# Antibody swaps against a DUF503 domain: a residue-by-residue walkthrough

The surface this antibody covers is mostly helix. Small and greasy side chains line its middle, positively charged lysine and arginine residues sit around them, and a strand edge and two loops close off one side. It belongs to a DUF503 domain-containing protein from the Terrabacteria group. The heavy chain lies over the helices, while the light chain reaches the loops and the strand. The structures were modelled, and each ranking is a prediction drawn from how good the modelled interface looked, so nothing here was measured.

Target sequence: MPAFVGLLTIDLQIPGASTLKQKRSAVKSLRERLVRQFSASVAETDQLDDPRRATLAVACVSGDKKHVEKVLANIEAAACRDRDVIVEGAFAEIL

Starting antibody, heavy and light variable domains: VH: QVQLQQSGAELMKPGASVKISCKATGYDLFDGPLEWVKQRPGHGLEWIGEIFPIFGNVHYNEKFKGKATFTADKSSNTAYMQLSSLTSEDSAVYYCARLLAAITEAESYWGQGTSVTVSS VL: DIKMTQSPSSMYASLGERVTITCKASQDVRKLLNWFQQKPGKSPKTLIYRGSKLEDGVPSRFSGSGSGQDYSLTISSLEYEDMGIYYCLQAHGQHSTFGSGTKLEIK

Numbering runs straight along each chain, so it won't match the usual antibody schemes. In the starting model, heavy Ile54 and Phe55 (CDR-H2) packed around target Phe38, with Ile54 also touching His67, Lys70, Val71 and Asn74. Heavy Asp28 paired with target Lys70, and heavy Glu35 and Glu50 both formed salt bridges with target Arg81. CDR-L3 added hydrogen bonds to Arg81 and Arg83. Each variant below is compared with the parent, meaning the best design up to that point.

## Light Arg30→Leu / light Ser96→Phe

This variant put Leu at light 30 in CDR-L1 and Phe at light 96 in CDR-L3, and it probably ranked lower, so the parent stayed. Arg30 had packed on target Pro15 and Ile86; Leu30 only brushed Val87, Glu88 and Gly89. Ser96 had hydrogen-bonded to Arg81, whereas Phe96 could only pack on it. The antibody also shifted, and heavy Asp28, Phe52 and Ile54 each lost a packing contact. A likely factor is that Phe gave Arg81 no polar partner, but the two swaps can't be separated.

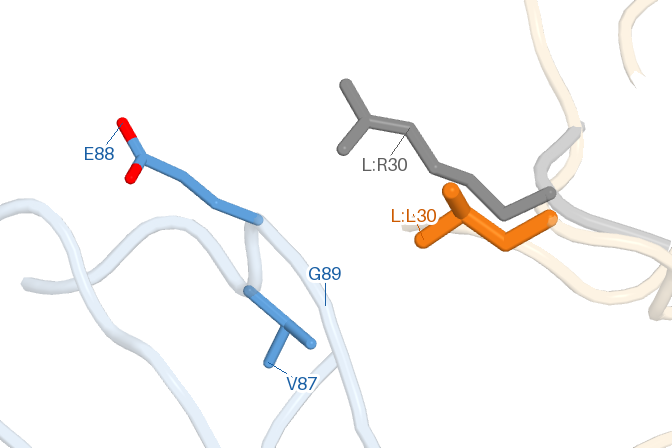
Light Arg30→Leu near target Val87, Glu88 and Gly89, with the old side chain in gray, the new one in orange and the target residues in blue. The close-ups each come from a single predicted structure, whose polar contacts are dashed; the description keeps to bonds found in a majority of the models.

## Heavy Thr104→Arg

With Arg at heavy 104 in CDR-H3, predicted affinity was about unchanged, and the parent was kept. Thr104 had made no steady contact with the target. Arg104 formed a salt bridge with target Glu76, a natural match of opposite charges. The contacts don't show why that brought no gain; perhaps the cost of holding a long, flexible side chain in place cancelled it.

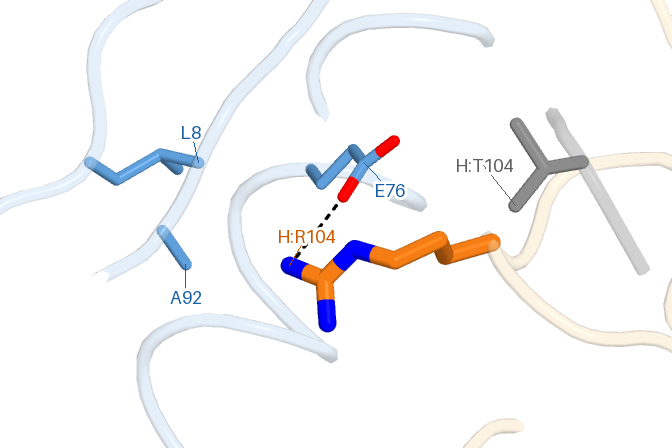
Heavy Thr104→Arg with target Leu8, Glu76 and Ala92.

## Heavy Phe55→Trp

Trp in place of Phe at heavy 55, in CDR-H2, is expected to be a far weaker binder, and the parent stood. Phe55 had packed on target Phe38. The Trp variant gave no reliable placement of the antibody, so its new contacts can't be read. Both side chains are aromatic, which makes size the likelier problem: the larger ring system may not have fitted.

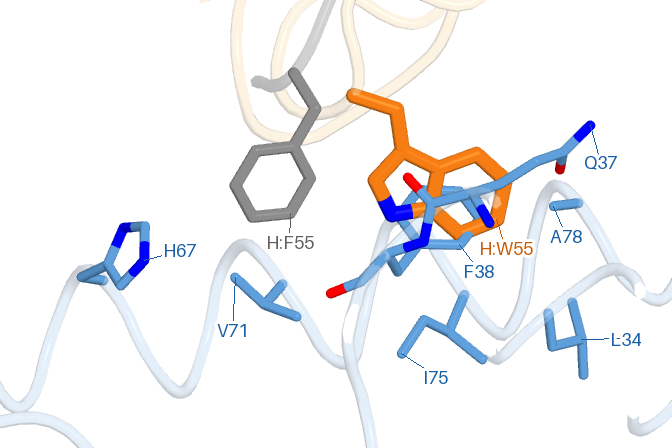
Heavy Phe55→Trp, the variant laid onto the earlier design's pose, with target residues including Phe38, His67, Val71 and Ala78.

## Heavy Phe52→Tyr / heavy Ala102→Leu / light Ala91→Leu

This variant changed heavy 52 in CDR-H2, heavy 102 in CDR-H3 and light 91 in CDR-L3. It ranked higher and became the new parent, carrying all three swaps. Tyr52 still packed on target Asn74 and Ala78, though no longer on Ala77. Where Ala102 had touched only Glu76, Leu102 packed on Ala73, Glu76 and Ala77. Light Leu91 kept its backbone hydrogen bond to Arg81 and packed on that residue too. Heavy Asn57, in exchange, lost its side-chain hydrogen bond to the backbone of Gln37. The larger greasy side chains probably covered more of the helix, but no single swap can claim the gain.

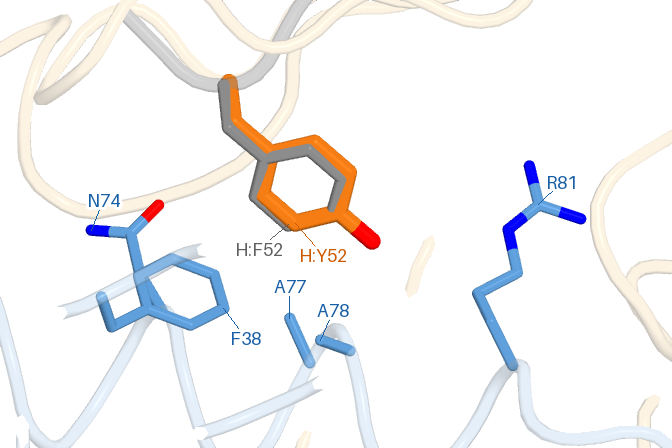
Heavy Phe52→Tyr with target Phe38, Asn74, Ala77, Ala78 and Arg81.

## Light Arg30→Tyr

Tyr at light 30, tested alone, made the modelled interaction much stronger, and the variant became the parent. Arg30 and Tyr30 packed on the same two target residues, Pro15 and Ile86. Light Gln94 gained a backbone-to-backbone hydrogen bond with Arg81, while light Leu91 lost its packing there. A contact list this similar doesn't account for so large a gain. One plausible reason is that an aromatic ring suits a proline and an isoleucine better than a charged chain that finds no partner in them.

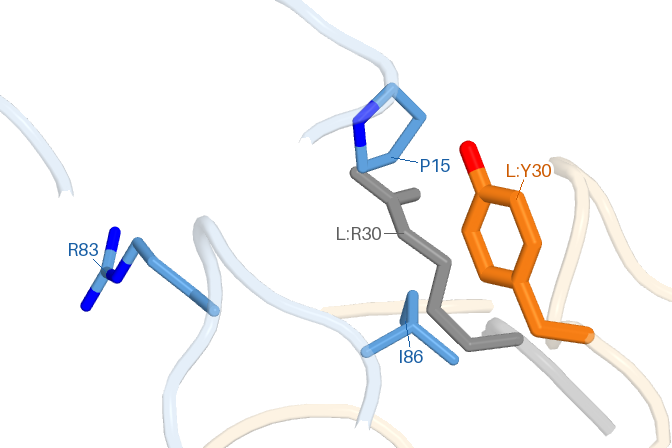
Light Arg30→Tyr with target Pro15, Arg83 and Ile86.

## Light Gln94→Glu

Changing light Gln94, in CDR-L3, to Glu left the ranking roughly level, and the parent was retained. Gln94 had shared a backbone-to-backbone hydrogen bond with target Arg81; Glu94 lost it and came only loosely near that residue. The new negative charge close to an arginine may have made up for the missing bond.

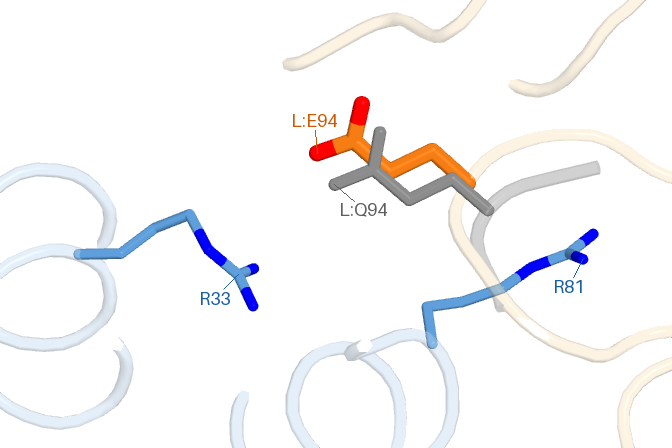
Light Gln94→Glu with target Arg33 and Arg81.

## Heavy Gly32→Phe / heavy Glu35→Trp / heavy Leu102→Ile

Here heavy 32 and 35 in CDR-H1 became Phe and Trp, and heavy 102 became Ile. Predicted affinity fell sharply, so the parent remained. Gly32 had only skimmed target Asn74, Glu35 had held a salt bridge with Arg81, and Leu102 had packed on Ala73, Glu76 and Ala77. The model settled on no trustworthy pose, which hides the new contacts. Trp cannot replace the charge of Glu35, a probable part of the loss, but the three swaps came together and the share of each is unknown.

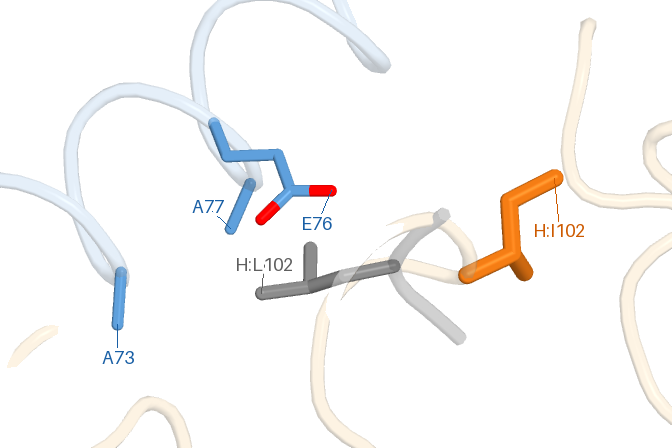
Heavy Leu102→Ile with target Ala73, Glu76 and Ala77.

## Heavy Tyr52→Ile / light Tyr30→Phe / light Leu91→Tyr

Ile at heavy 52, Phe at light 30 and Tyr at light 91 together ranked far lower, and none was carried forward. In the parent, Tyr52 packed on target Asn74, Ala77 and Ala78, and its side chain hydrogen-bonded to the backbone of Ala77. Ile52 merely grazed Asn74. Phe30 kept Pro15 and Ile86 and added Gln13, while Tyr91 lost the backbone hydrogen bond to Arg81. Heavy Asp31, Ile54 and Leu100 each lost a contact as well. Ile has no polar group to replace the Tyr52 hydrogen bond, which may explain part of the drop; the contacts at light 30 show no obvious harm.

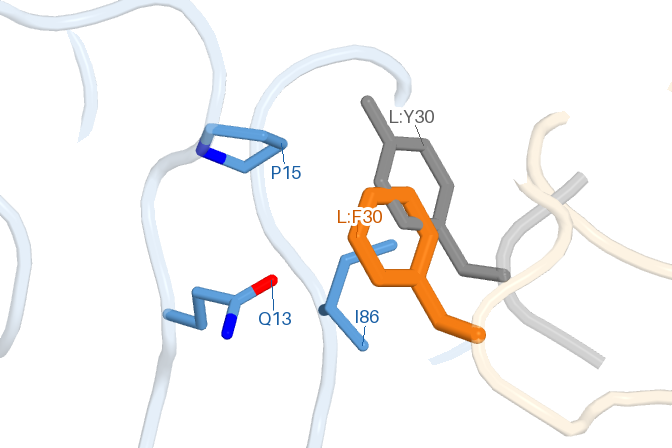
Light Tyr30→Phe with target Gln13, Pro15 and Ile86.

## Light Gly93→Arg / light Ser96→Thr

With Arg at light 93 and Thr at light 96, both in CDR-L3, the modelled interaction got weaker, and the parent was kept. Arg93 preserved the backbone hydrogen bond that Gly93 made to target Arg81. Its side chain also packed on Arg83 and hydrogen-bonded to that residue's backbone, yet this set two positive charges close together. Thr96 kept the hydrogen bond Ser96 had made to Arg81. Repulsion between light Arg93 and target Arg83 is the likeliest cause, though the swaps weren't tested apart.

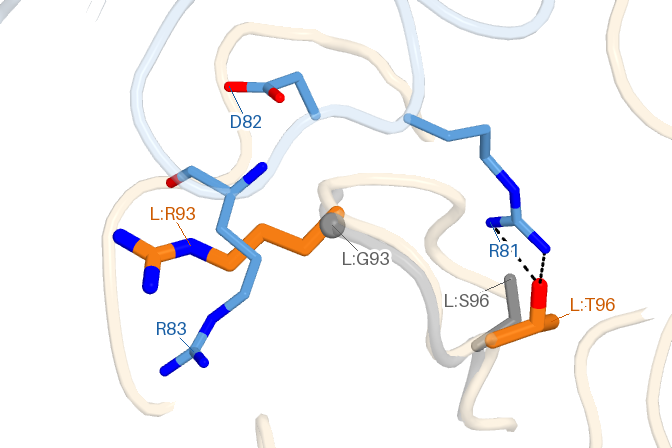
Light Gly93→Arg and light Ser96→Thr with target Arg81, Asp82 and Arg83.

## Heavy Asp31→Ala / heavy Asn57→Ile

Ala at heavy 31 in CDR-H1 and Ile at heavy 57 in CDR-H2 gave a variant expected to have enhanced affinity, and both swaps passed into the new parent. Asp31 had made a backbone hydrogen bond to target Asn74; Ala31 made only light contact with Lys70, Ala73 and Asn74. Asn57 had packed on Gln37, and Ile57 reached Phe38 as well. A greasy side chain beside Phe38 is a reasonable explanation, but the pair was never split.

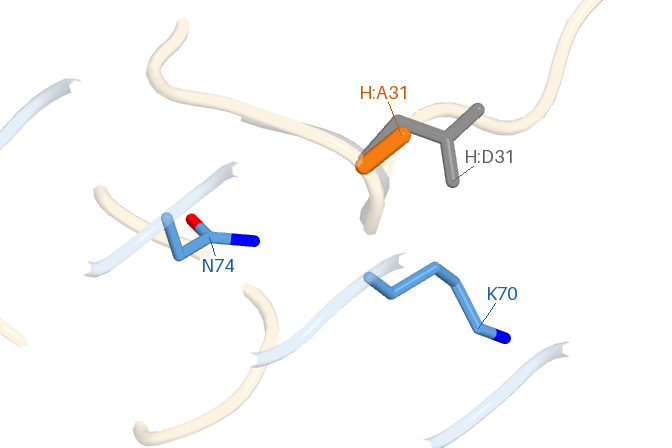
Heavy Asp31→Ala with target Lys70 and Asn74.

## Heavy Glu50→Tyr

Tyr at heavy 50 in CDR-H2, a single swap, is expected to reduce affinity severely, so the parent stayed. Glu50 had formed a salt bridge with target Arg81; Tyr50 packed on the same arginine but brought no charge. Heavy Asp28 lost its packing on Lys70 and light Leu91 its backbone hydrogen bond to Arg81, while heavy Tyr52 gained a side-chain hydrogen bond to the backbone of Ala78. The simplest reading is that Arg81 needs a negative charge here more than an aromatic neighbour.

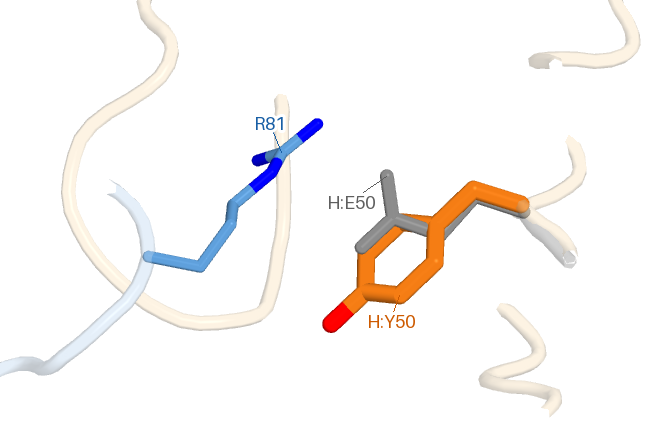
Heavy Glu50→Tyr with target Arg81.

## Heavy Thr104→Arg / light His95→Thr

Arg returned at heavy 104, this time with Thr at light 95 in CDR-L3, and the variant ranked about even with the parent, which was kept. By now Thr104 was hydrogen-bonded to target Glu76 and packed on Glu76 and Ala90. Arg104 formed a salt bridge with Glu76 and spread over Leu8, Ala90, Phe91 and Ala92. Light Thr95 added a backbone hydrogen bond to Arg81, but heavy Leu100 lost Cys80 and heavy Ile103 lost Glu88. Those small losses may have offset the gains.

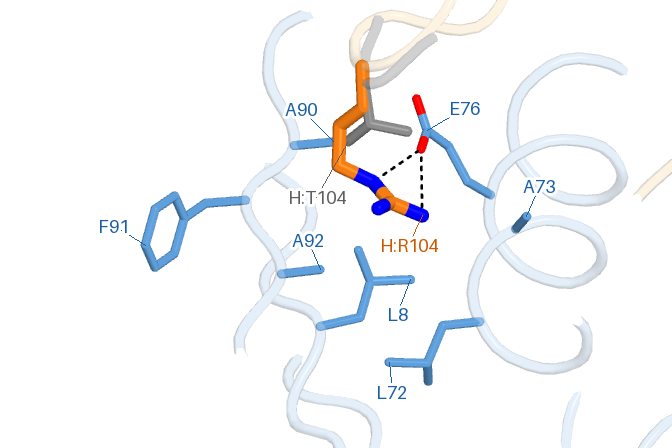
Heavy Thr104→Arg with target residues including Leu8, Glu76, Ala90, Phe91 and Ala92.

## Heavy Pro33→Tyr / heavy Phe55→Ile / light Gly93→Ile

This variant placed Tyr at heavy 33, Ile at heavy 55 and Ile at light 93. It ranked far below the parent, which stood. Pro33 had packed on target Ala77, Phe55 on Phe38 and Val71, and Gly93 had offered Arg81 a backbone hydrogen bond. No dependable pose came out, so what replaced those contacts is unknown. Ile55 lacks the aromatic ring that had faced Phe38, one possible cause among three.

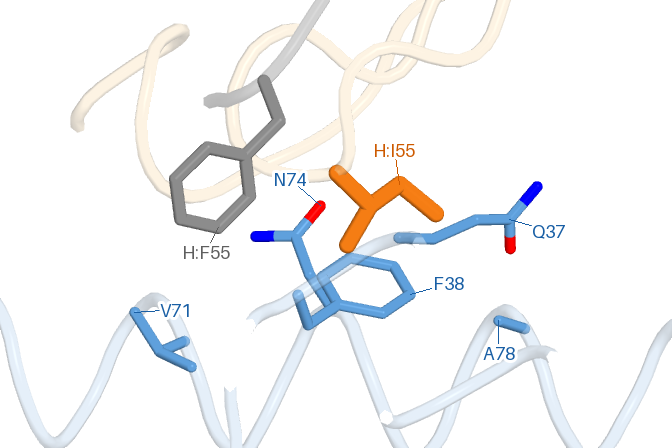
Heavy Phe55→Ile, the variant laid onto the earlier design's pose, with target residues including Gln37, Phe38, Val71 and Asn74.

## Heavy Ala31→Asp / heavy Ile103→Leu / light His92→Gly

Asp went back in at heavy 31, alongside Leu at heavy 103 in CDR-H3 and Gly at light 92 in CDR-L3. The modelled interaction became far weaker, and the parent held. Asp31 packed on target Lys70. Leu103 kept its backbone hydrogen bond to Glu76 and its packing on Gly89 and Ala90, but lost Val87 and Glu88. His92 had packed on Arg83 and hydrogen-bonded to its backbone; Gly92 did neither. Light Leu91 and Gln94 also lost hydrogen bonds to Arg81. Having no side chain, Gly could not stand in for His, probably one part of the fall.

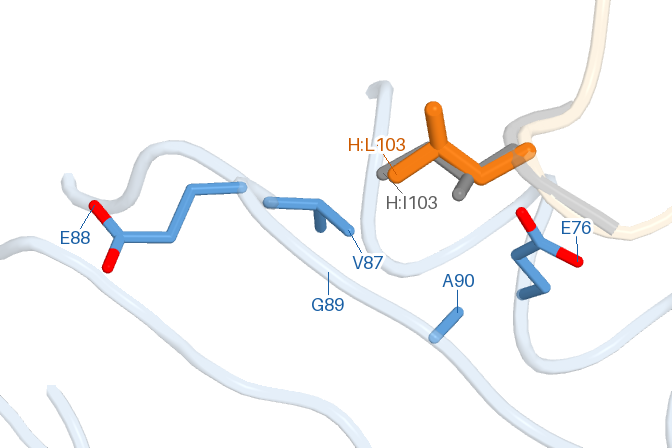
Heavy Ile103→Leu with target Glu76, Val87, Glu88, Gly89 and Ala90.

## Heavy Ile54→Leu / light Gln94→Tyr

Leu at heavy 54 and Tyr at light 94 produced no clear change in predicted affinity, and the parent was retained. Ile54 had packed on target Lys70, Val71 and Asn74; Leu54 gave up Asn74 and picked up His67. Tyr94 exchanged a backbone hydrogen bond with Arg81 for packing on Arg33, Arg81 and Arg83, plus a hydrogen bond to Arg33. Light His92 lost its hydrogen bond to the Arg83 backbone. Leu and Ile are alike in size and greasiness, which fits the flat result.

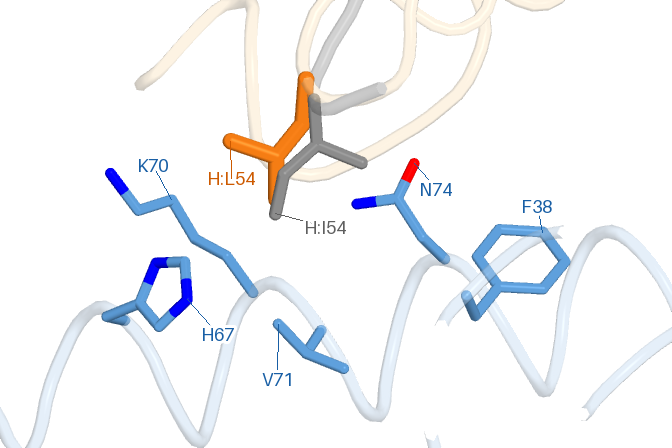
Heavy Ile54→Leu with target Phe38, His67, Lys70, Val71 and Asn74.

## Heavy Gly32→Asp / heavy Leu100→Val / light Arg50→Gly

With Asp at heavy 32, Val at heavy 100 in CDR-H3 and Gly at light 50 in CDR-L2, the variant is expected to be a far weaker binder, and the parent was not replaced. Leu100 had packed on target Ala77 and Cys80, while Gly32 and light Arg50 had made only faint contacts. The pose was again unreliable. Val is shorter than Leu and may have filled that spot less well, but the contacts can't settle which swap mattered.

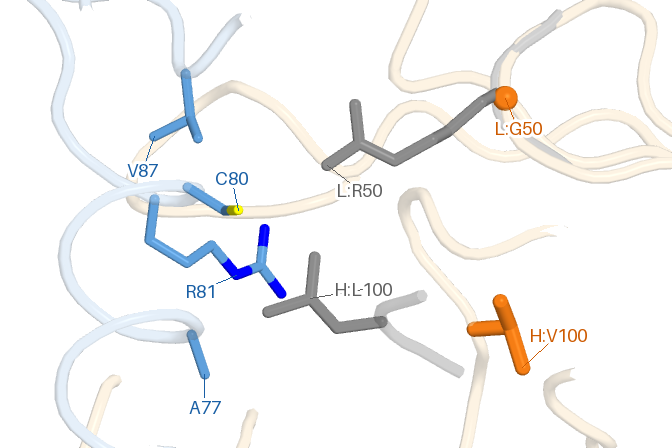
Heavy Leu100→Val and light Arg50→Gly, the variant laid onto the earlier design's pose, with target Ala77, Cys80, Arg81 and Val87.

## The best design overall

The best design was the parent left standing at this point. It differed from the start by heavy Asp31→Ala, Phe52→Tyr, Asn57→Ile and Ala102→Leu, and by light Arg30→Tyr and Ala91→Leu. It ranked far higher than the starting antibody.

Final antibody, heavy and light variable domains: VH: QVQLQQSGAELMKPGASVKISCKATGYDLFAGPLEWVKQRPGHGLEWIGEIYPIFGIVHYNEKFKGKATFTADKSSNTAYMQLSSLTSEDSAVYYCARLLALITEAESYWGQGTSVTVSS VL: DIKMTQSPSSMYASLGERVTITCKASQDVYKLLNWFQQKPGKSPKTLIYRGSKLEDGVPSRFSGSGSGQDYSLTISSLEYEDMGIYYCLQLHGQHSTFGSGTKLEIK

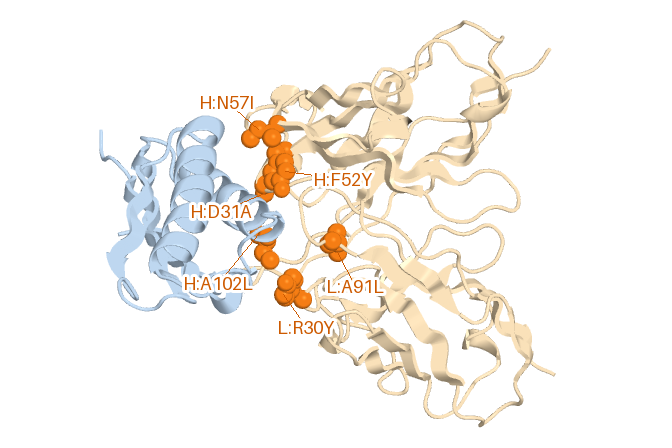
The whole final complex, with the target in pale blue, the binder in pale orange and the side chains that differ from the start shown as orange spheres.

## What this target wants from a binder

The predictions favored acids facing target Arg81. Heavy Glu50 is the clearest case, since Tyr there was costly on its own; heavy Glu35 probably matters too, but was only changed in company. CDR-L3 surrounds the same arginine with hydrogen bonds. Light 94 tolerated Glu alone, and Tyr alongside another swap. At light 93, small Gly looked safer than Arg, whose charge sat near target Arg83, or Ile, though neither was tried alone.

Over target Phe38 and Val71, the predictions favored Phe at heavy 55: Trp failed alone, and Ile failed in a group. Greasy side chains suited heavy 54, where Ile and Leu looked interchangeable, and probably heavy 57, where Ile arrived with a gain it shared. Along the helix, Tyr at heavy 52 and Leu at heavy 102 came in with a better design, and groups that replaced them did badly, so keeping both is sensible but not proven.

Against Pro15 and Ile86, Tyr at light 30 has the firmest support, as it brought a large gain by itself. Heavy 104 appears to be neutral ground, because Arg paired with Glu76 both times without improving the ranking. The main things to avoid are losing the acid opposite Arg81, enlarging heavy 55, and adding positive charge beside Arg83.